Antibody side chains at a charged site on ribosome-binding factor A

How can an antibody grip a surface where basic and acidic side chains crowd around nonpolar ones? Burying a charge strips away its water, so the binder must offer polar partners while covering the greasy patches. This site on ribosome-binding factor A from Psychromonas ingrahamii poses that problem across loops, strands and helices. All structures and binding effects here are computed, and none was measured in a laboratory.

Target: MAKEYSRTSRVSQQVQKELARILQQEVKDPRIGMVTISGVDVTRDLAYAKVFVTFLTVGDQTNDESLEGLNAAAGYIRRLLGKAMRLRIVPEVRFCFDSTLTEGLRISELVSGAVKADKTKLAASGRTEEDED

Starting antibody Fv: VH: EVQLVESGGGLVQPGRSLRLSCAASGFDLDDYYMNWVRQAPGKGLEWVSGTAPGEDITSYADSVQGRFTISRDNGKNSLYLQMNSLRAEDTALYFCAKFSADGDGHFAMDVWGQGTMVTVSS VL: QSELTQPRSVSGSPGQSVTISCTGSSSNIGGGWLVHWYQQHPGKAPKLLISGDSNRPSGVPDRFSGSKSGNTASLTISGLQAEDEADYYCQSYDDSLSARVFGTGTDVTVL

Predicted complex (target, then binder):
Amino acid sequence: MAKEYSRTSRVSQQVQKELARILQQEVKDPRIGMVTISGVDVTRDLAYAKVFVTFLTVGDQTNDESLEGLNAAAGYIRRLLGKAMRLRIVPEVRFCFDSTLTEGLRISELVSGAVKADKTKLAASGRTEEDED
Amino acid sequence: EVQLVESGGGLVQPGRSLRLSCAASGFDLDDYYMNWVRQAPGKGLEWVSGTAPGEDITSYADSVQGRFTISRDNGKNSLYLQMNSLRAEDTALYFCAKFSADGDGHFAMDVWGQGTMVTVSS
Amino acid sequence: QSELTQPRSVSGSPGQSVTISCTGSSSNIGGGWLVHWYQQHPGKAPKLLISGDSNRPSGVPDRFSGSKSGNTASLTISGLQAEDEADYYCQSYDDSLSARVFGTGTDVTVL
């Protein structure tokens, strides 16, 4: 379990990095708009990836329409991911809204707004942050 | 021609073991996620186990976890299911099935064998 | 193990449309996982009919169509023909089980 968690965490981080690049550079559908990837969960068998996203406002287009457009392009995006990552099995990607991230960002903004400057110096003293695998 | 042919089924007593084989032809087994699916007589389909290409990554339904082991031999282009501690509930027609290709599609089982029958009875 | 719920049987006359439902939960279909459909004639292996909710593989007649909304996927057979008499299964992925899950199966009878 712990070894499997470490492997899926590494694959998830790589998938997130490559998908961010692909969405910015290779997907030019104006209906999709500005997409931020907040997280990727890859199944233990590496067959599937849930990609959690948020959208910046896009004129008259709703977030649901943008998500629908993104999922319609999921096969194309998966093909680009496969070329970029050289994985033996390329996860099937599915894009979802992240209500947990939205809630977590709201709480994080309340906390960090009060203590941001003071905690930066303490964090540099050896505390472990993101990207540790 | 793409084919999957299962073998190794038979009549066994509860608590015994069987090993099922699935010979693949027309494609390289090492390139695809492979599955075992079973169907008890007169019942529906139940996913049993799967294995990822090129990696020692396997998955199992809760009902068989710890008793069944999926494996492959790429030199023989064959998939196996080692079934230990067999129970009456394991009586079924066992299919092997290939997931569709990467890149274009969805992981759906696009090629199936005809199945091999396992009967667990006293 | 969790199952996706399908009606036990559906019947129609040649030329009619029939619809088979496949109902899951938030851990599978409702959680965003795709639904696939298989056709199984008596004594035969299953055959992939619809992948990814609505994609029709090459060689599958256009009278078969799939859709999904919320926790429910649907397979529609328009213009029912005698050879459509078979069992039909939906299939998805379930997060809580970390497993592929099939529906209970639907027997389609052509009258």
């Amino acid at each position: 379990m712990a070894k499997e968690y470490s492997r899926t965490s590494r694959v998830s981080q790589q998938v997130q990095k490559e998908l961010a690049r692909i969405l910015q550079q290779e997907v030019k559908d104006p209906r999709i708009g500005m997409v931020t990837i907040s997280g990727v969960d890859v199944t233990r068998d590496l067959a599937y990836a849930k990609v959690f996203v948020t959208f910046l406002t896009v004129g008259d287009q709703t977030n649901d329409e943008s998500l629908e457009g993104l999922n319609a392009a999921a096969g194309y995006i998966r093909r680009l991911l496969g070329k970029a990552m050289r994985l033996r099995i390329v996860p099937e990607v599915r894009f979802c809204f992240d209500s947990t991230l939205t809630e977590g960002l709201r709480i994080s903004e309340l906390v960090s707004g009060a203590v941001k400057a003071d905690k930066t110096k303490l964090a540099a003293s050896g505390r472990t942050e993101e990207d540790e695998d | 021609e793409v084919q999957l042919v299962e073998s190794g089924g038979g009549l066994v007593q509860p608590g015994r073991s069987l090993r099922l084989s699935c010979a693949a032809s027309g494609f390289d087994l090492d390139d695809y996620y492979m599955n075992w699916v079973r169907q008890a007589p007169g019942k529906g389909l139940e996913w049993v186990s799967g294995t990822a290409p090129g990696e020692d990554i396997t998955s199992y339904a809760d009902s068989v976890q710890g008793r069944f082991t999926i494996s492959r031999d790429n030199g023989k282009n064959s998939l196996y299911l080692q079934m230990n501690s067999l129970r009456a509930e394991d009586t079924a027609l066992y299919f092997c099935a290939k997931f569709s290709a990467d890149g274009d599609g969805h992981f759906a089982m696009d090629v199936w064998g005809q199945g091999t029958m396992v009967t667990v009875s006293s | 193990q969790s199952e996706l719920t399908q009606p036990r049987s559906v019947s129609g006359s040649p030329g009619q449309s029939v619809t088979i439902s496949c109902t899951g939960s938030s851990s599978n279909i409702g959680g965003g996982w795709l639904v696939h459909w298989y056709q199984q004639h008596p004594g035969k292996a299953p055959k992939l009919l619809i992948s990814g909710d609505s994609n029709r593989p090459s060689g599958v007649p256009d009278r078969f169509s799939g859709s999904k909304s919320g926790n429910t996927a649907s397979l529609t057979i328009s213009g029912l023909q005698a050879e459509d008499e078979a069992d039909y299964y939906c299939q998805s992925y379930d997060d809580s089980l970390s497993a592929r899950v099939f529906g209970t199966g639907t027997d389609v009878t052509v009258l």

The prefixes H: and L: mark the binder's heavy and light chains, each numbered sequentially, and target residues have no prefix. Each candidate is made from and compared with the template, the best design so far.

Candidate 1. Problem: What follows from T to I at position H:51 in CDR-H2, with H to Y at position H:106 and F to Y at position H:107 in CDR-H3? Solution: Computed binding is about level, so the template stays. H:51 has no steady contact either way, and H:106 goes from grazing R78 and E92 to resting on G75. H:Y107 gives up packing against Y48 and I89 but hydrogen-bonds to R78 and the V90 backbone, so gains and losses may cancel.

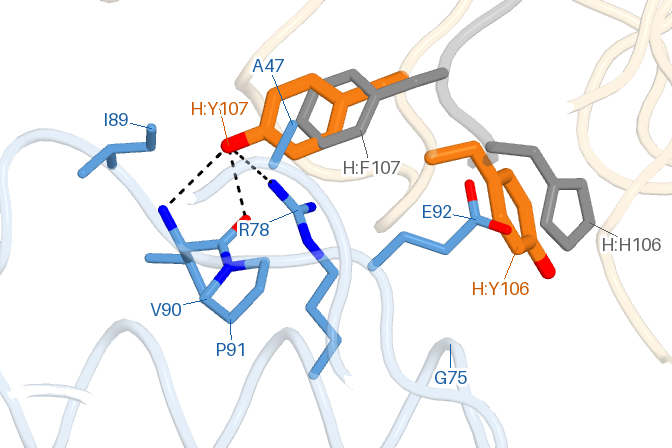
F to Y at position H:107 and H to Y at position H:106 near G75, R78 and V90, with old side chains gray, new ones orange and target residues blue. Throughout, dashed lines are the polar contacts of just the one model drawn; the text goes by what most predictions agree on, which may be fewer bonds.

Candidate 2. Problem: How does Y to M at position L:93, in CDR-L3, fare? Solution: It ranks worse and is dropped. Both side chains lie against Y48, but flexible methionine probably suits that ring less than another ring does. Elsewhere, H:G105 loses its backbone hydrogen bond to R78, although H:E55 gains a salt bridge with R7.

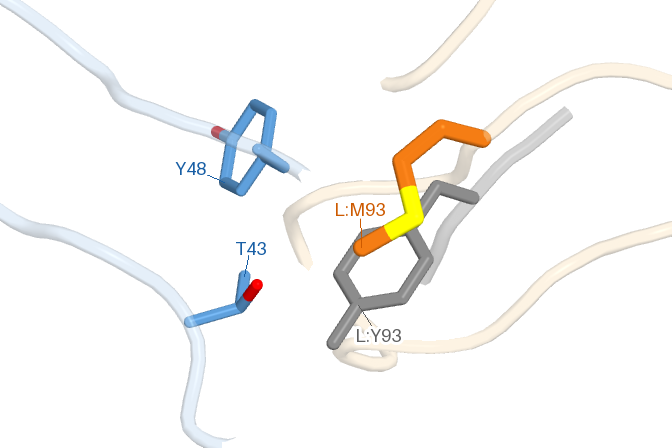
Y to M at position L:93, with T43 and Y48.

Candidate 3. Problem: What does S to N at position H:59, in CDR-H2, do? Solution: The ranking hardly moves, and the template stands. Serine only brushes D45, whereas the longer asparagine hydrogen-bonds to R44. Losses elsewhere, including the bond from H:G105 to R78, may offset this.

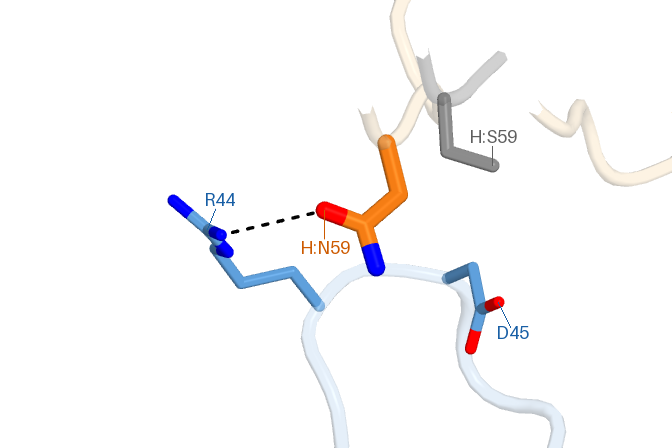
S to N at position H:59, with R44 and D45.

Candidate 4. Problem: Does D to E at position H:102, in CDR-H3, matter? Solution: Predicted binding is much the same, and the swap is not kept. Either acid forms a salt bridge with R78, suggesting that the pairing tolerates both lengths. Glutamate also hydrogen-bonds to the V90 backbone, without evident benefit.

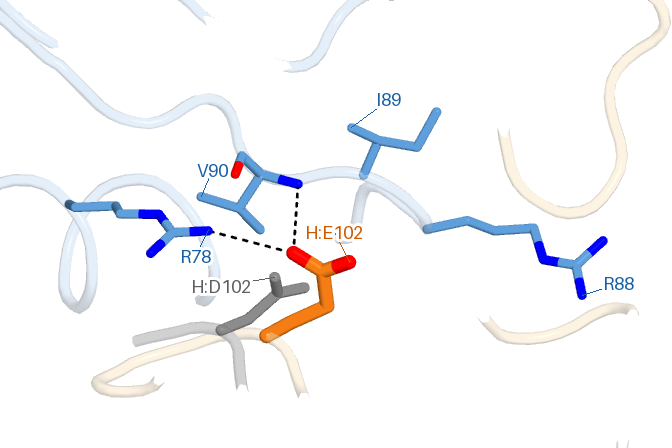
D to E at position H:102, with R78, R88, I89 and V90.

Candidate 5. Problem: What comes of combining Y to E at position H:33 (CDR-H1), E to Y at position H:55 (CDR-H2) and G to E at position L:31 (CDR-L1)? Solution: The predicted loss is large, and all three are discarded. The complex cannot be modelled reliably. In the template, H:Y33 hydrogen-bonds to D45 and packs against D45 and I89, while the other two positions lack steady contacts. An acid facing D45 could be repelled, but no swap is tested alone.

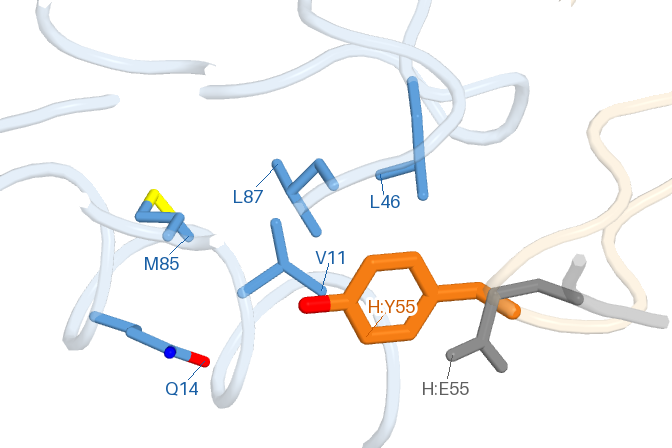
E to Y at position H:55, with the old binder laid onto the new pose, near V11, Q14, L46, M85 and L87.

Candidate 6. Problem: Where does Y to F at position L:93 rank? Solution: It roughly ties with the template, which remains. Phenylalanine still meets Y48 and also touches T43. Taken with the methionine result, this suggests that the aromatic ring matters and the hydroxyl is dispensable.

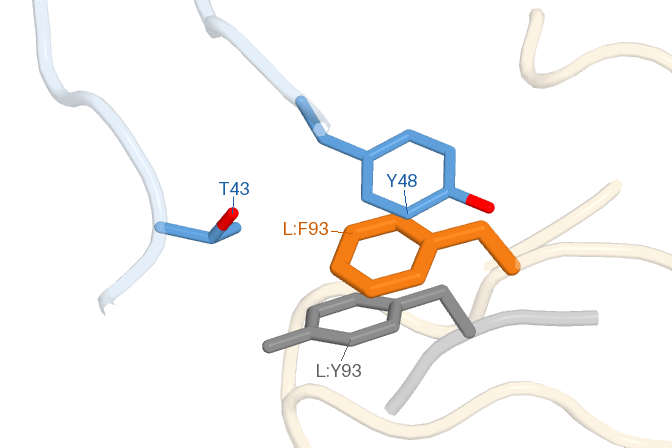
Y to F at position L:93, with T43 and Y48.

Candidate 7. Problem: What is the effect of I to S at position H:57, in CDR-H2? Solution: Computed binding holds about steady, so isoleucine stays. Serine sits against D45 and L46, as isoleucine does, which suggests that this target loop needs no bulky hydrophobic partner here.

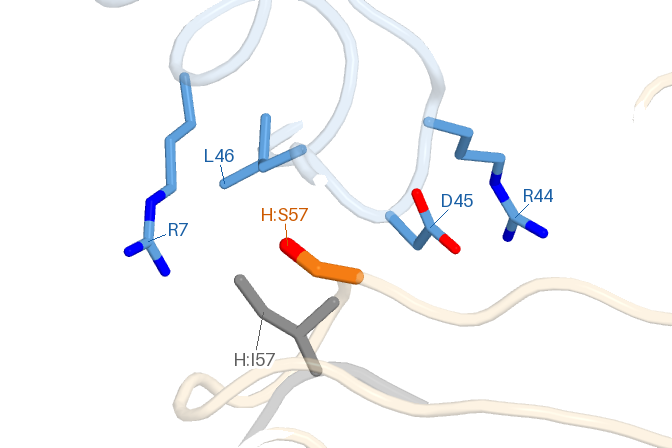
I to S at position H:57, with R7, R44, D45 and L46.

Candidate 8. Problem: How does the design respond to R to L at position L:100, in CDR-L3? Solution: It is expected to be a far weaker binder, and the swap is rejected. Arginine forms a salt bridge with D45 and leans on Y48, whereas with leucine no dependable binding arrangement emerges. Leucine cannot balance the charge of D45, a likely reason for the loss.

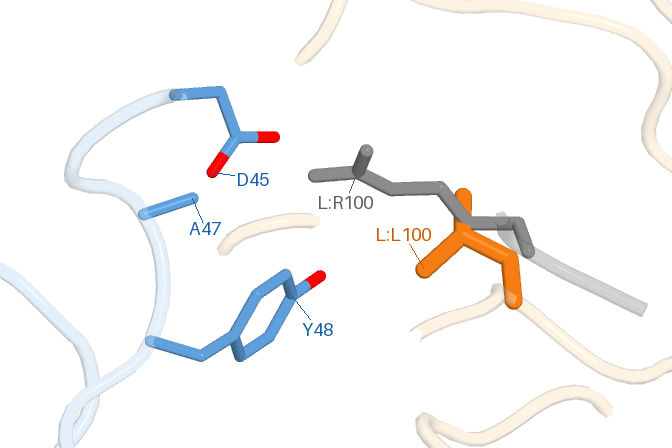
R to L at position L:100, with D45, A47 and Y48.

Candidate 9. Problem: What happens with G to S at position H:105, in CDR-H3? Solution: The prediction is essentially unchanged, as is the template. Glycine's backbone hydrogen bond to R78 gives way to serine packing against A74. The backbones of H:G103 and H:D104 now bond to R79 and R78 respectively, so the loop appears to compensate.

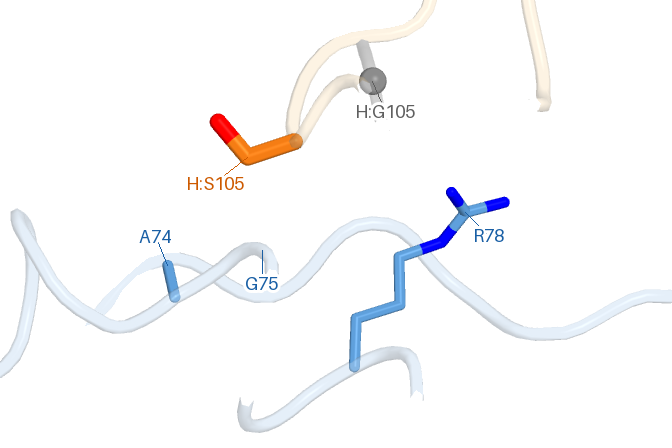
G to S at position H:105, with A74, G75 and R78.

Candidate 10. Problem: How does I to A at position H:57 compare? Solution: A slight predicted gain makes this the new template. Alanine keeps isoleucine's packing against D45 and L46, so the contacts do not explain the difference. Nor does smallness alone, since serine brings no gain.

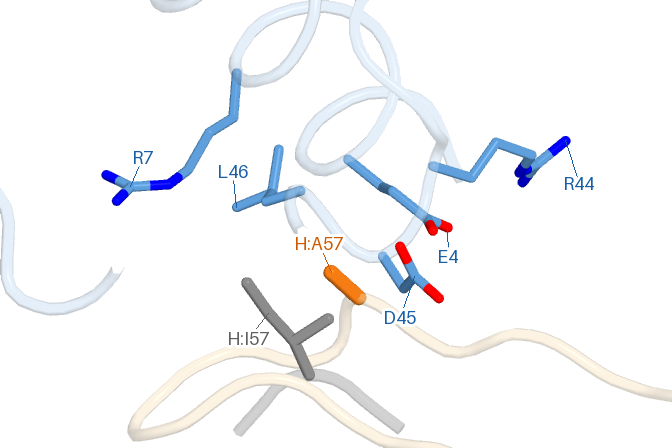
I to A at position H:57, with R7, R44, D45 and L46.

Candidate 11. Problem: What does A to N at position H:57 bring? Solution: Computed binding goes up, and H:N57 enters the template. Asparagine preserves the contact with D45 and L46 while adding hydrogen bonds to R7 and the R44 backbone. Its amide can both donate and accept, and probably reaches partners that alanine cannot bond to and serine misses in candidate 7.

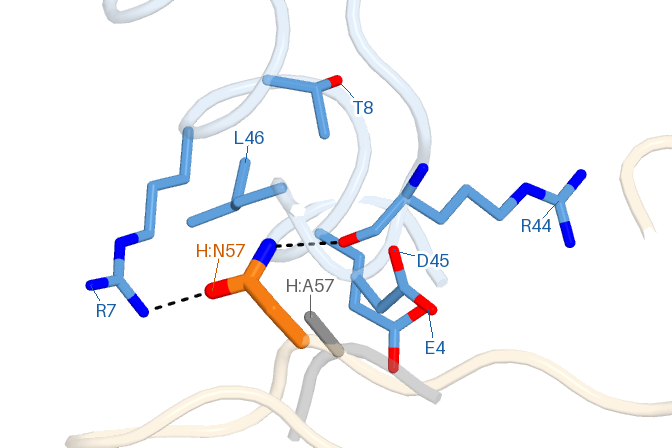
A to N at position H:57, with R7, R44, D45 and L46.

Candidate 12. Problem: What results from D to Q at position H:31, in CDR-H1? Solution: Computed binding goes down, so aspartate is retained. In the current template H:D31 forms a salt bridge with R88, while neutral glutamine finds no lasting contact. The missing charge pair is a plausible cause, though H:F107 also comes away from R78 and V90.

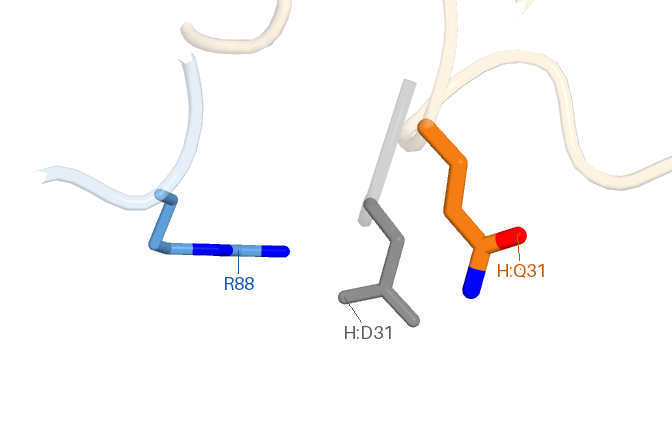
D to Q at position H:31, with R88.

Candidate 13. Problem: What comes of combining N to S at position H:57 with two CDR-H3 swaps, F to R at position H:99 and F to K at position H:107? Solution: The candidate ranks better, and all three pass into the template. H:S57 keeps the bond to R7 and the packing against D45 and L46, but loses the R44 backbone bond. Where H:F99 only skims Y48, H:R99 hydrogen-bonds to the backbones of A47 and V90. H:K107 trades phenylalanine's packing against R78, V90 and P91 for a V90 backbone bond and contact with E92. Long cationic donors may suit these backbone carbonyls, although no single swap can be credited.

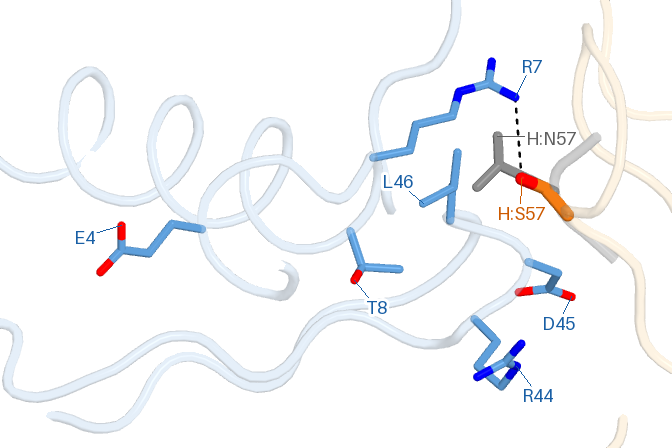
N to S at position H:57, with R7, R44, D45 and L46.

Candidate 14. Problem: What follows from P to Q at position H:53 in CDR-H2, with D to V at position H:102 and D to Y at position H:104 in CDR-H3? Solution: This candidate ranks far worse and is set aside. Its placement on the target is too uncertain to read. In the template, H:P53 nestles against R88 and I89 and bonds through its backbone to R7, H:D102 touches G82 and V90, and H:D104 grazes R79. Losing proline's rigidity or removing acids near a basic surface could each hurt, and their effects cannot be separated.

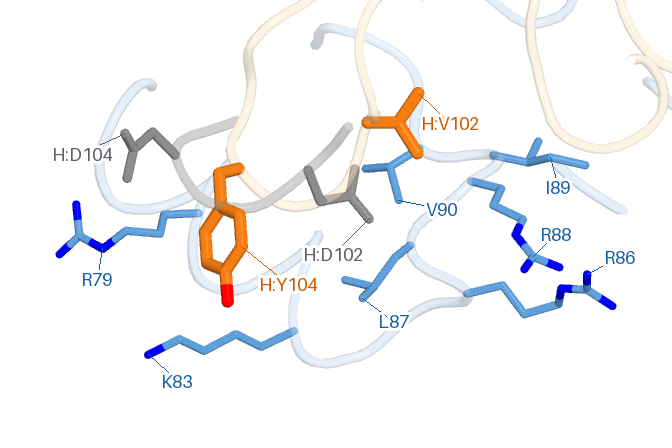
D to V at position H:102 and D to Y at position H:104, with R79, K83, R88 and V90.

The best design overall is candidate 13, which differs from the start by carrying H:S57, H:R99 and H:K107. It ranks far better than the start, and its predicted interface is moderately confident.

Final design: VH: EVQLVESGGGLVQPGRSLRLSCAASGFDLDDYYMNWVRQAPGKGLEWVSGTAPGEDSTSYADSVQGRFTISRDNGKNSLYLQMNSLRAEDTALYFCAKRSADGDGHKAMDVWGQGTMVTVSS VL: QSELTQPRSVSGSPGQSVTISCTGSSSNIGGGWLVHWYQQHPGKAPKLLISGDSNRPSGVPDRFSGSKSGNTASLTISGLQAEDEADYYCQSYDDSLSARVFGTGTDVTVL

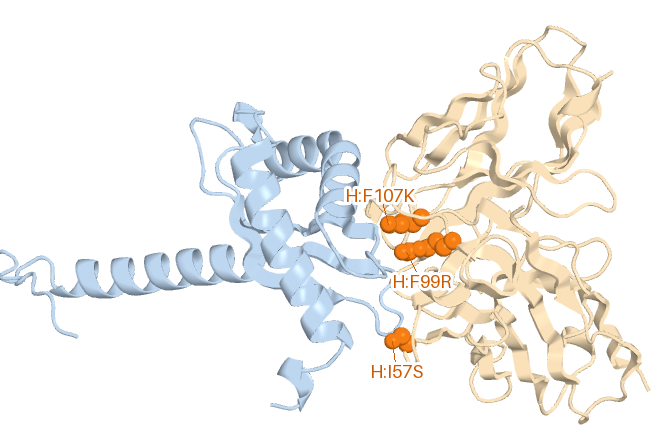
The whole final complex, with the target pale blue, the binder pale orange and side chains that differ from the start as orange spheres.

What does this target want from a binder? The predictions favor a core built around D45 and Y48: arginine at L:100 to pair with the acid, tyrosine at H:33 spanning D45 and I89, and an aromatic ring at L:93. Beside these, L:W33 and L:L34 cover the strand around E92, and L:D95 pairs with R94. An acid in CDR-H1 near R88 is also favored, a role that H:D30 fills in the final model.

At H:57, the higher-ranked designs have a compact polar side chain that reaches R7. The best combines this with long basic donors at H:99 and H:107, directed at the backbone of A47 and V90. The predictions argue against leucine at L:100, methionine at L:93 and glutamine at H:31. On the less direct evidence of combined swaps, they also discourage an acid at H:33 and replacing H:P53 together with the CDR-H3 acids.